Scientist: The target is a plasmid stabilization protein from Candidatus Yanofskybacteria, or possibly one domain of it: MNWSVIITEKAKKSLRRIPRSDYNIISNIIDKLKLNPFLSSVQKLKADTDTWRLRTGNYRIFLKLFPNEKVVFVLNVKRRTATTY

The starting binder is an antibody Fv: VH: QVQLVQSGAEVKKPGASVKVSCRASGYTSTNYFVSWVRQAPGQGLEWMGWIFVARGVKDYSQKLQGRVTMTTDTSTNTVYMELRTLQSDDTAVYYCARGRIIVGSIYYDNGMDVWGQGTTVTVSS VL: DVVMTQSPLSLPVTLGQPASISCRSSQSLVDFDGTEYLNWFQQGPGQSPRRLIYKVSNRSSGVPDRFSGSGSGTDFTLKISRVEAEDVGVYYCMQSSFGPPTFGGGTKVEIK

In silico complex, binder last:
Amino acid sequence: MNWSVIITEKAKKSLRRIPRSDYNIISNIIDKLKLNPFLSSVQKLKADTDTWRLRTGNYRIFLKLFPNEKVVFVLNVKRRTATTY
Amino acid sequence: QVQLVQSGAEVKKPGASVKVSCRASGYTSTNYFVSWVRQAPGQGLEWMGWIFVARGVKDYSQKLQGRVTMTTDTSTNTVYMELRTLQSDDTAVYYCARGRIIVGSIYYDNGMDVWGQGTTVTVSS
Amino acid sequence: DVVMTQSPLSLPVTLGQPASISCRSSQSLVDFDGTEYLNWFQQGPGQSPRRLIYKVSNRSSGVPDRFSGSGSGTDFTLKISRVEAEDVGVYYCMQSSFGPPTFGGGTKVEIK
């Protein structure tokens, strides 16, 4: 394992609202981030920021990546509604 | 040895702001985070927030959101906590405490392993 | 927020005797990684808190082996096998499994 993944208090609160059936999907993605946070599903939100978004199923996971420190912050986890996204 | 040295005691009036500093010595890395914890007279401990020193990523307690700002100066390995719109119930000793980042950890596992000496803030009319 | 309840609030002890402090959480502290982030701190009179135990049962560096932590789920215990004079002060449990981190109300340990 090369990277530290730090889950903020806001993100932990959001993760606890997720249906239990989806919890393993999110947990597996977090485990993959420990190995390599530059997954193919990860997009930089703005070119001049360190903020990224990861898409997985109905979820969007917002990250900050700091390669020099080998640290990933999970800032928030949001679920998209079926009617709008 | 790692030490956290805080700025001195402050006396403030209601409505004012206070800015407390916390400087790490004996450790040159900024790859750690600092939590702020306060303790009202005769009371227990209350977590206020944390900041990642190297990059300034922060998370505040919901109770204090909007009144607290934490910043860093990495050139001096110093963290600042500013609390605005002070009220009498903000009278407390304010501590900074270090948390280390463990490579490969989902969460920090040594939270608050080193504490500053505390800064007394008194808010009185 | 997770409420941490400590008992007793005050614990008068005799030198050389064992002491036990209870901490209960309002919900299980098992985090999504299977770890329980339960910590114990000691605050001597007029002093800053000092961490004793992290992750339920791990002693911090420099903490004497007379201190031990145990428990799981919602029930946690700090034990001092033989109380010494320097063990006076207020003991706090703290959880950081769920945001925000929250402390117990404290247990004041005094020598009788």

Where does it sit?

Colleague: Its heavy chain (HC) covers target strand residues S4 to I6, F66, V71 and F73, plus nearby E9 and E69. Its light chain (LC) meets the helical side around target K12, R16 and Y23. Numbering is sequential along each chain, and binder residues carry HC or LC. All structures and binding changes here are computed predictions, not observations.

Scientist: What does S to E at HC position 105, in CDR-H3, do?

Colleague: Computed binding holds level. The serine's backbone hydrogen bond with target V5 disappears, and the glutamate only grazes that strand. The start remains our reference, the best design so far.

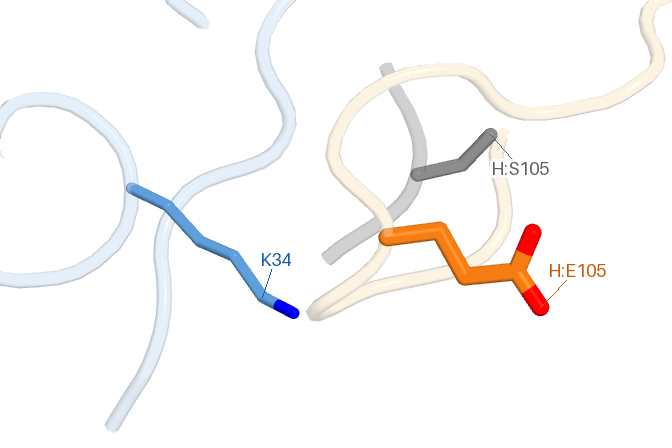
S to E at HC position 105 beside target K34, with the old side chain gray, the new one orange and the target blue. The close-ups each come from a single predicted structure, whose polar contacts are dashed; the text counts only contacts that most of the models share.

Scientist: And N to L at HC position 31, with F to Y at LC position 32?

Colleague: That mutant is inferior by the score. The original CDR-H1 asparagine rests on target E69, and the CDR-L1 phenylalanine on I7 and Y23. The mutant cannot be placed reliably, so contacts offer no explanation.

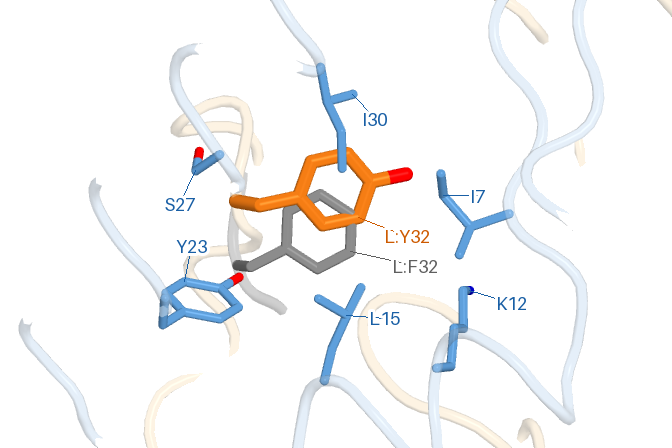
F to Y at LC position 32, near target I7, L15 and Y23.

Scientist: What about G to A at HC position 104, with S to L at 105?

Colleague: Predicted binding is about the same. Their backbone bonds to target S4 and V5 give way to one between the alanine and K34, which may partly compensate.

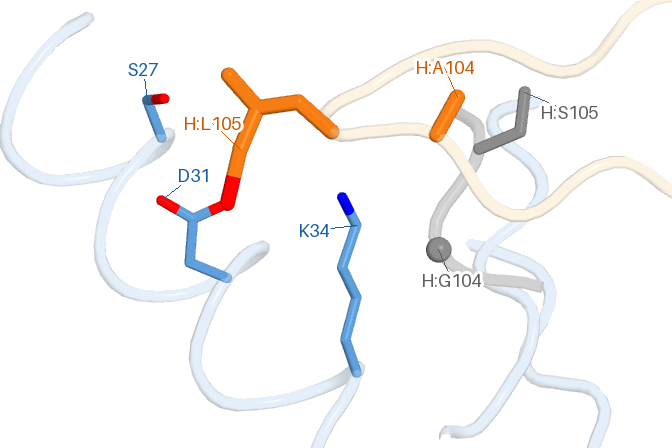
G to A at HC position 104 and S to L at 105, near target S27, D31 and K34, with the old binder overlaid on the new pose.

Scientist: A to N at HC position 54, in CDR-H2, with S to Y at HC 105?

Colleague: Computed binding goes down. The alanine lies against target E69 and the serine pairs with V5, but the mutant has no dependable pose to show what changes.

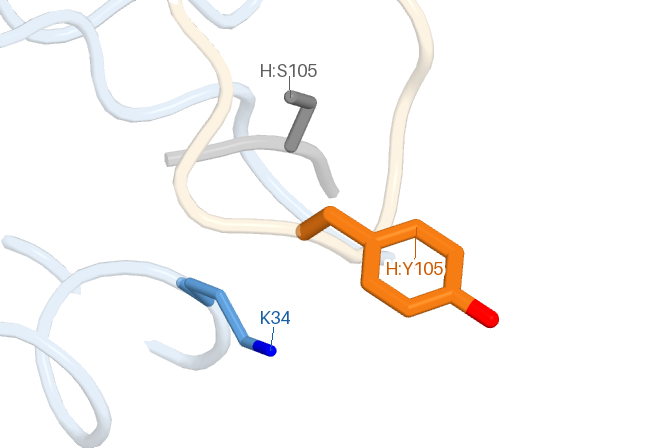
S to Y at HC position 105, beside target K34.

Scientist: G to F at HC position 104?

Colleague: It is comparable by the score. The loop loses backbone bonds to target S4 and V5, and the ring merely brushes K34. HC I101 shifts its packing from V71 to S4, but why the losses cost so little is unclear.

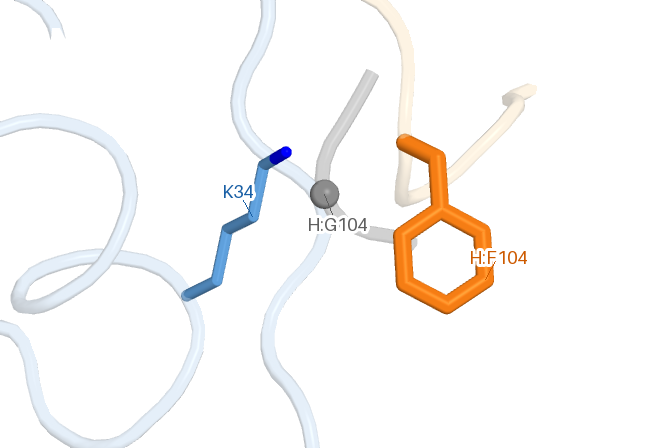
G to F at HC position 104, near target K34, with the old binder overlaid on the new pose.

Scientist: F to H at LC position 32?

Colleague: Computed binding hardly moves. Histidine keeps target Y23, hydrogen-bonds to it, and trades I7 for S27. Polar contacts may offset the lost hydrophobic one.

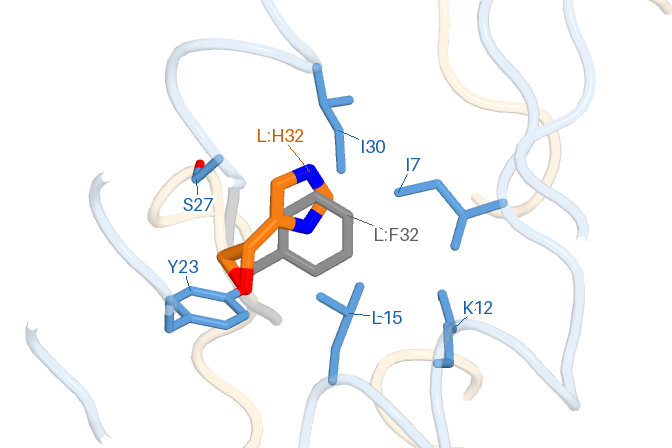
F to H at LC position 32, near target I7, Y23 and S27.

Scientist: N to Y at HC position 31, with F to E at LC position 98, in CDR-L3?

Colleague: The pair is predicted to diminish binding. The original residues lean on target E69 and R16, respectively. Glutamate could in principle pair with arginine, but no trustworthy pose emerges, and neither mutation can be blamed alone.

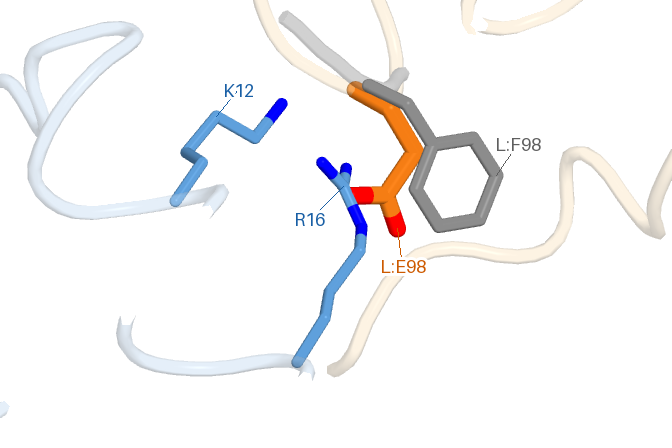
F to E at LC position 98, near target K12 and R16, with the mutant overlaid on the reference's pose.

Scientist: R to K at HC position 55, with V to I at 57?

Colleague: Predicted binding stays level. Lysine preserves the salt bridge to target E69, and isoleucine still covers F66 and F73, as expected of conservative swaps in CDR-H2.

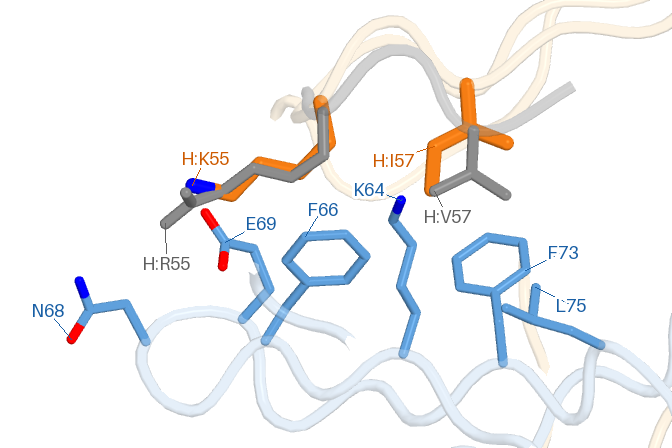
R to K at HC position 55 and V to I at 57, near target F66, E69 and F73.

Scientist: Y to F at HC position 107, with D to V at LC position 31?

Colleague: Computed binding goes up sharply, and this becomes the reference. Where the CDR-H3 tyrosine skims the target strand, phenylalanine pairs backbone to backbone with V5 and I7 and lies against I6. HC Y108 gains target I7, while HC W47 and W50 engage E9. The valine gives up aspartate's salt bridges to K12 and R16. Closer strand pairing may outweigh that loss, though either mutation could be responsible.

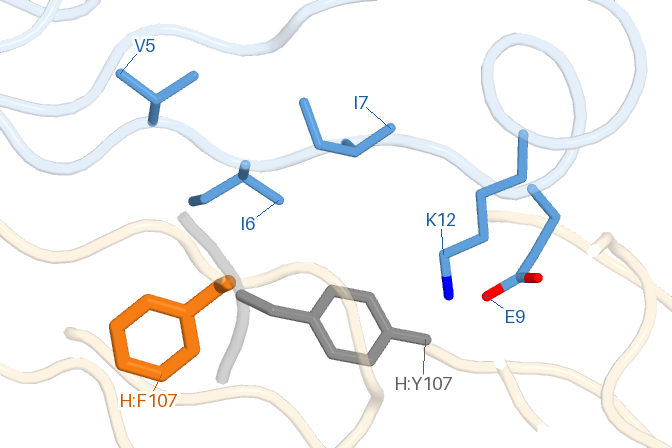
Y to F at HC position 107, near target V5, I6 and I7.

Scientist: Y to M at HC position 108, with S to K at LC position 96?

Colleague: The score is essentially unchanged. Methionine retains tyrosine's packing against target I7 and K12. Both positions still bond to K12 through backbone, which may explain their tolerance.

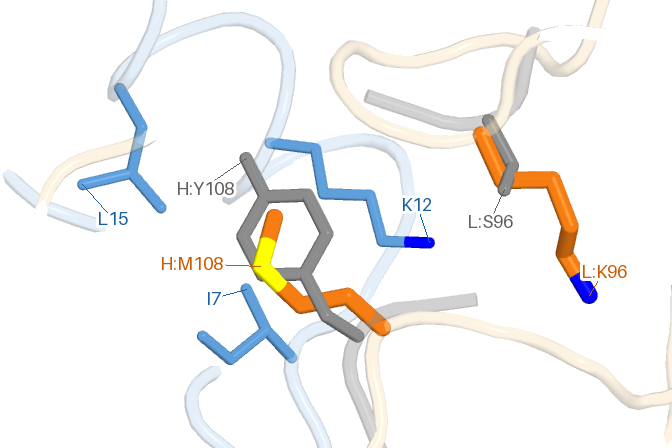
Y to M at HC position 108 and S to K at LC position 96, near target I7, K12 and L15.

Scientist: F to H at HC position 107?

Colleague: It is predicted to boost binding and is carried forward. Histidine keeps the same contacts with target V5, I6 and I7. HC I106 trades target K34 for I7, and LC Q27 leaves R16, but the contacts do not clearly explain the gain.

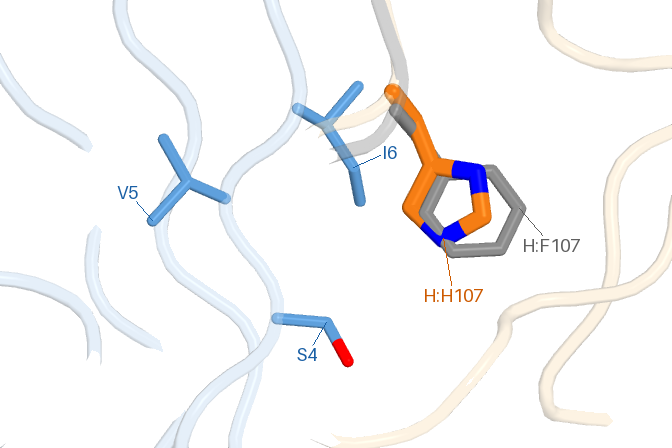
F to H at HC position 107, near target S4, V5 and I6.

Scientist: I to G at HC position 101, with H to Y at 107?

Colleague: This is inferior by the score. Glycine loses isoleucine's contact with target V71, and HC N31, F52 and A54 stop packing against E69. Tyrosine maintains the strand pairing. Removing a hydrophobic CDR-H3 side chain may hurt, but so may replacing histidine.

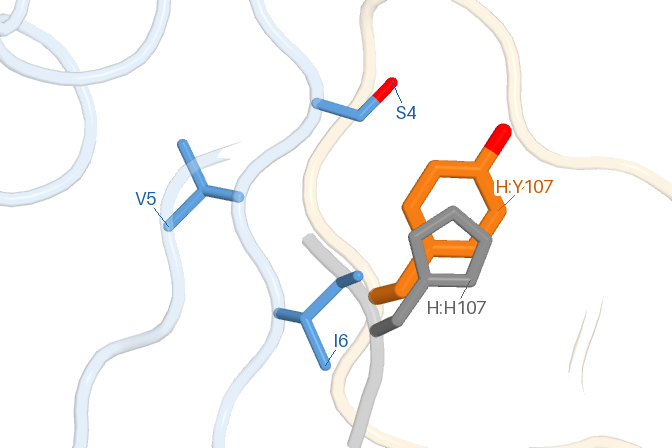
H to Y at HC position 107, near target S4, V5 and I6.

Scientist: S to D at HC position 105, with S to N at LC position 97?

Colleague: Computed binding is steady. Aspartate keeps the backbone bond with target V5, and asparagine, like serine, scarcely reaches K12.

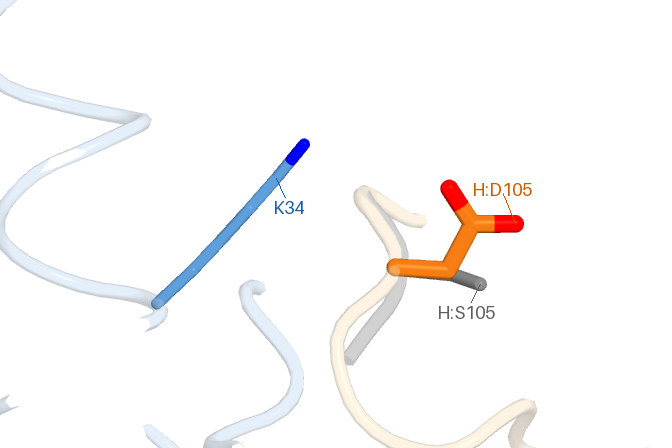
S to D at HC position 105, beside target K34.

Scientist: V to F at HC position 57, with I to F at 101?

Colleague: This mutant is superior by the score and becomes the reference. HC F57 keeps target F73 and exchanges F66 for T8, K64 and L75. HC F101 moves from target V71 to S4 and I6, and HC F52 also reaches I6, while some E69 contacts disappear. The larger rings plausibly cover the sheet more fully, though their contributions cannot be separated.

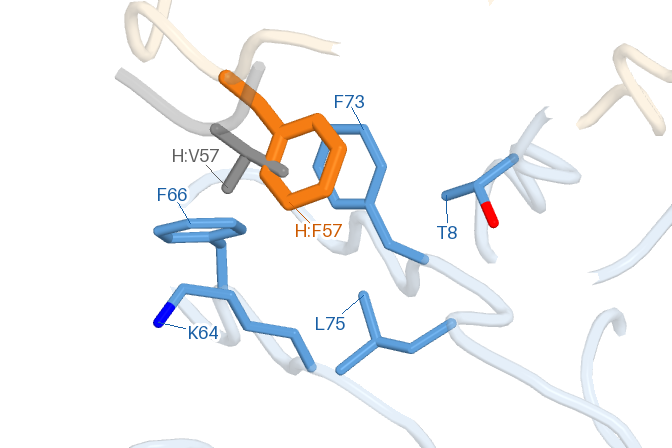
V to F at HC position 57, near target T8, K64, F66, F73 and L75.

Scientist: I to L at HC position 106?

Colleague: Predicted binding is much the same. Leucine keeps target V5 and I30 and swaps K34 for I7, so either hydrophobic shape seems to fit.

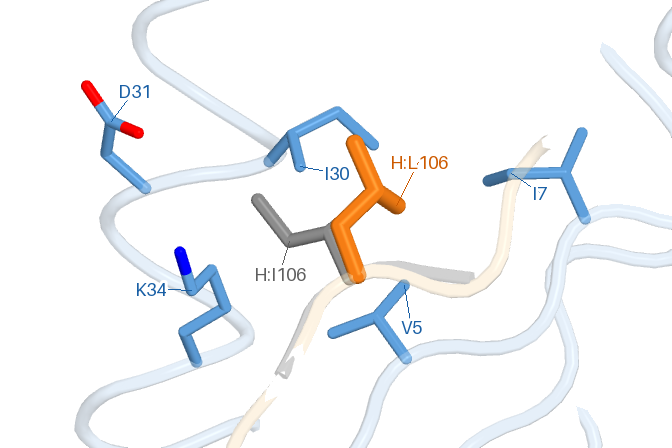
I to L at HC position 106, near target V5, I7, I30 and K34.

Scientist: V to I at HC position 34, with E to D at LC position 36?

Colleague: They leave computed binding about level. These CDR-H1 and CDR-L1 positions have no lasting contact with the target before or after.

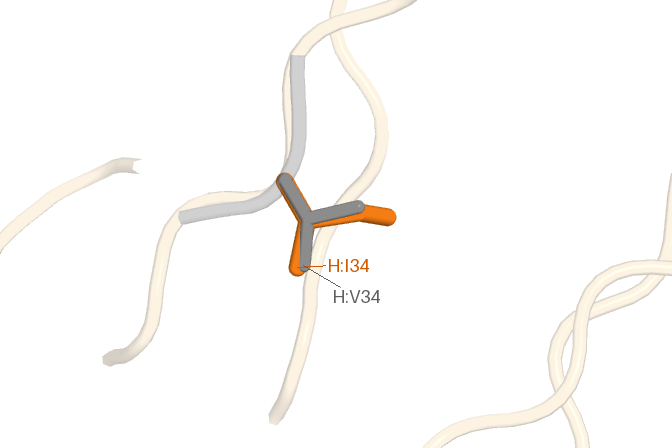
V to I at HC position 34, with no target residue close enough to draw.

Scientist: F to L at both HC position 57 and LC position 32?

Colleague: Computed binding goes down. HC L57 keeps only target F73, LC L32 loses I30, and HC Y108 stops packing against K12 and L15. Leucine may be too small at either site or both.

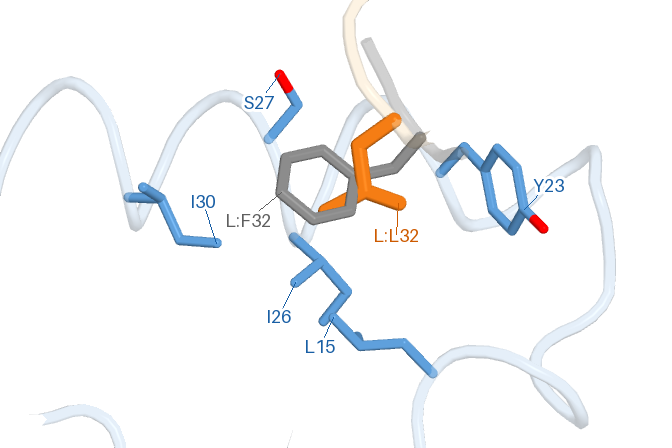
F to L at LC position 32, near target L15, Y23, I26, S27 and I30.

Scientist: Which design is best overall?

Colleague: The one carrying HC F57, F101 and H107 with LC V31. It is far superior to the start by the score, with a confidently predicted interface: VH: QVQLVQSGAEVKKPGASVKVSCRASGYTSTNYFVSWVRQAPGQGLEWMGWIFVARGFKDYSQKLQGRVTMTTDTSTNTVYMELRTLQSDDTAVYYCARGRFIVGSIHYDNGMDVWGQGTTVTVSS VL: DVVMTQSPLSLPVTLGQPASISCRSSQSLVVFDGTEYLNWFQQGPGQSPRRLIYKVSNRSSGVPDRFSGSGSGTDFTLKISRVEAEDVGVYYCMQSSFGPPTFGGGTKVEIK

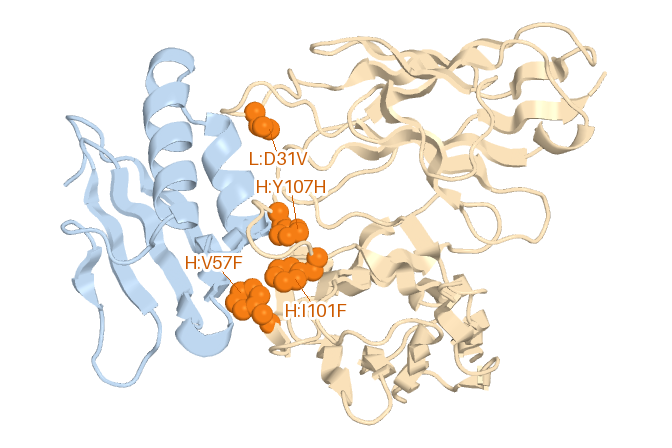
The whole final complex, with the target pale blue, the binder pale orange and side chains that differ from the start as orange spheres.

Scientist: So what does this target want from a binder?

Colleague: The predictions favor a CDR-H3 whose backbone pairs with target S4, V5 and I7, with histidine preferred to phenylalanine at HC 107. On either side they accept hydrophobic packing from isoleucine or leucine at HC 106 and tyrosine or methionine at HC 108.

They also favor phenylalanines together at HC 57 and 101, covering target F73, L75 and I6, and a ring at LC 32 against the Y23 helix. The best model keeps HC W47 and W50 on target E9, a positive HC 55 by E69, and LC F98 on L15 and R16. Salt bridges from LC 31 appear dispensable.

The predictions argue against shrinking HC 57, HC 101 or LC 32, and against the combinations that leave the pose uncertain: a bulky HC 31 with LC Y32 or E98, and HC N54 with Y105. Each of those warnings rests on paired mutations, so none singles out one residue.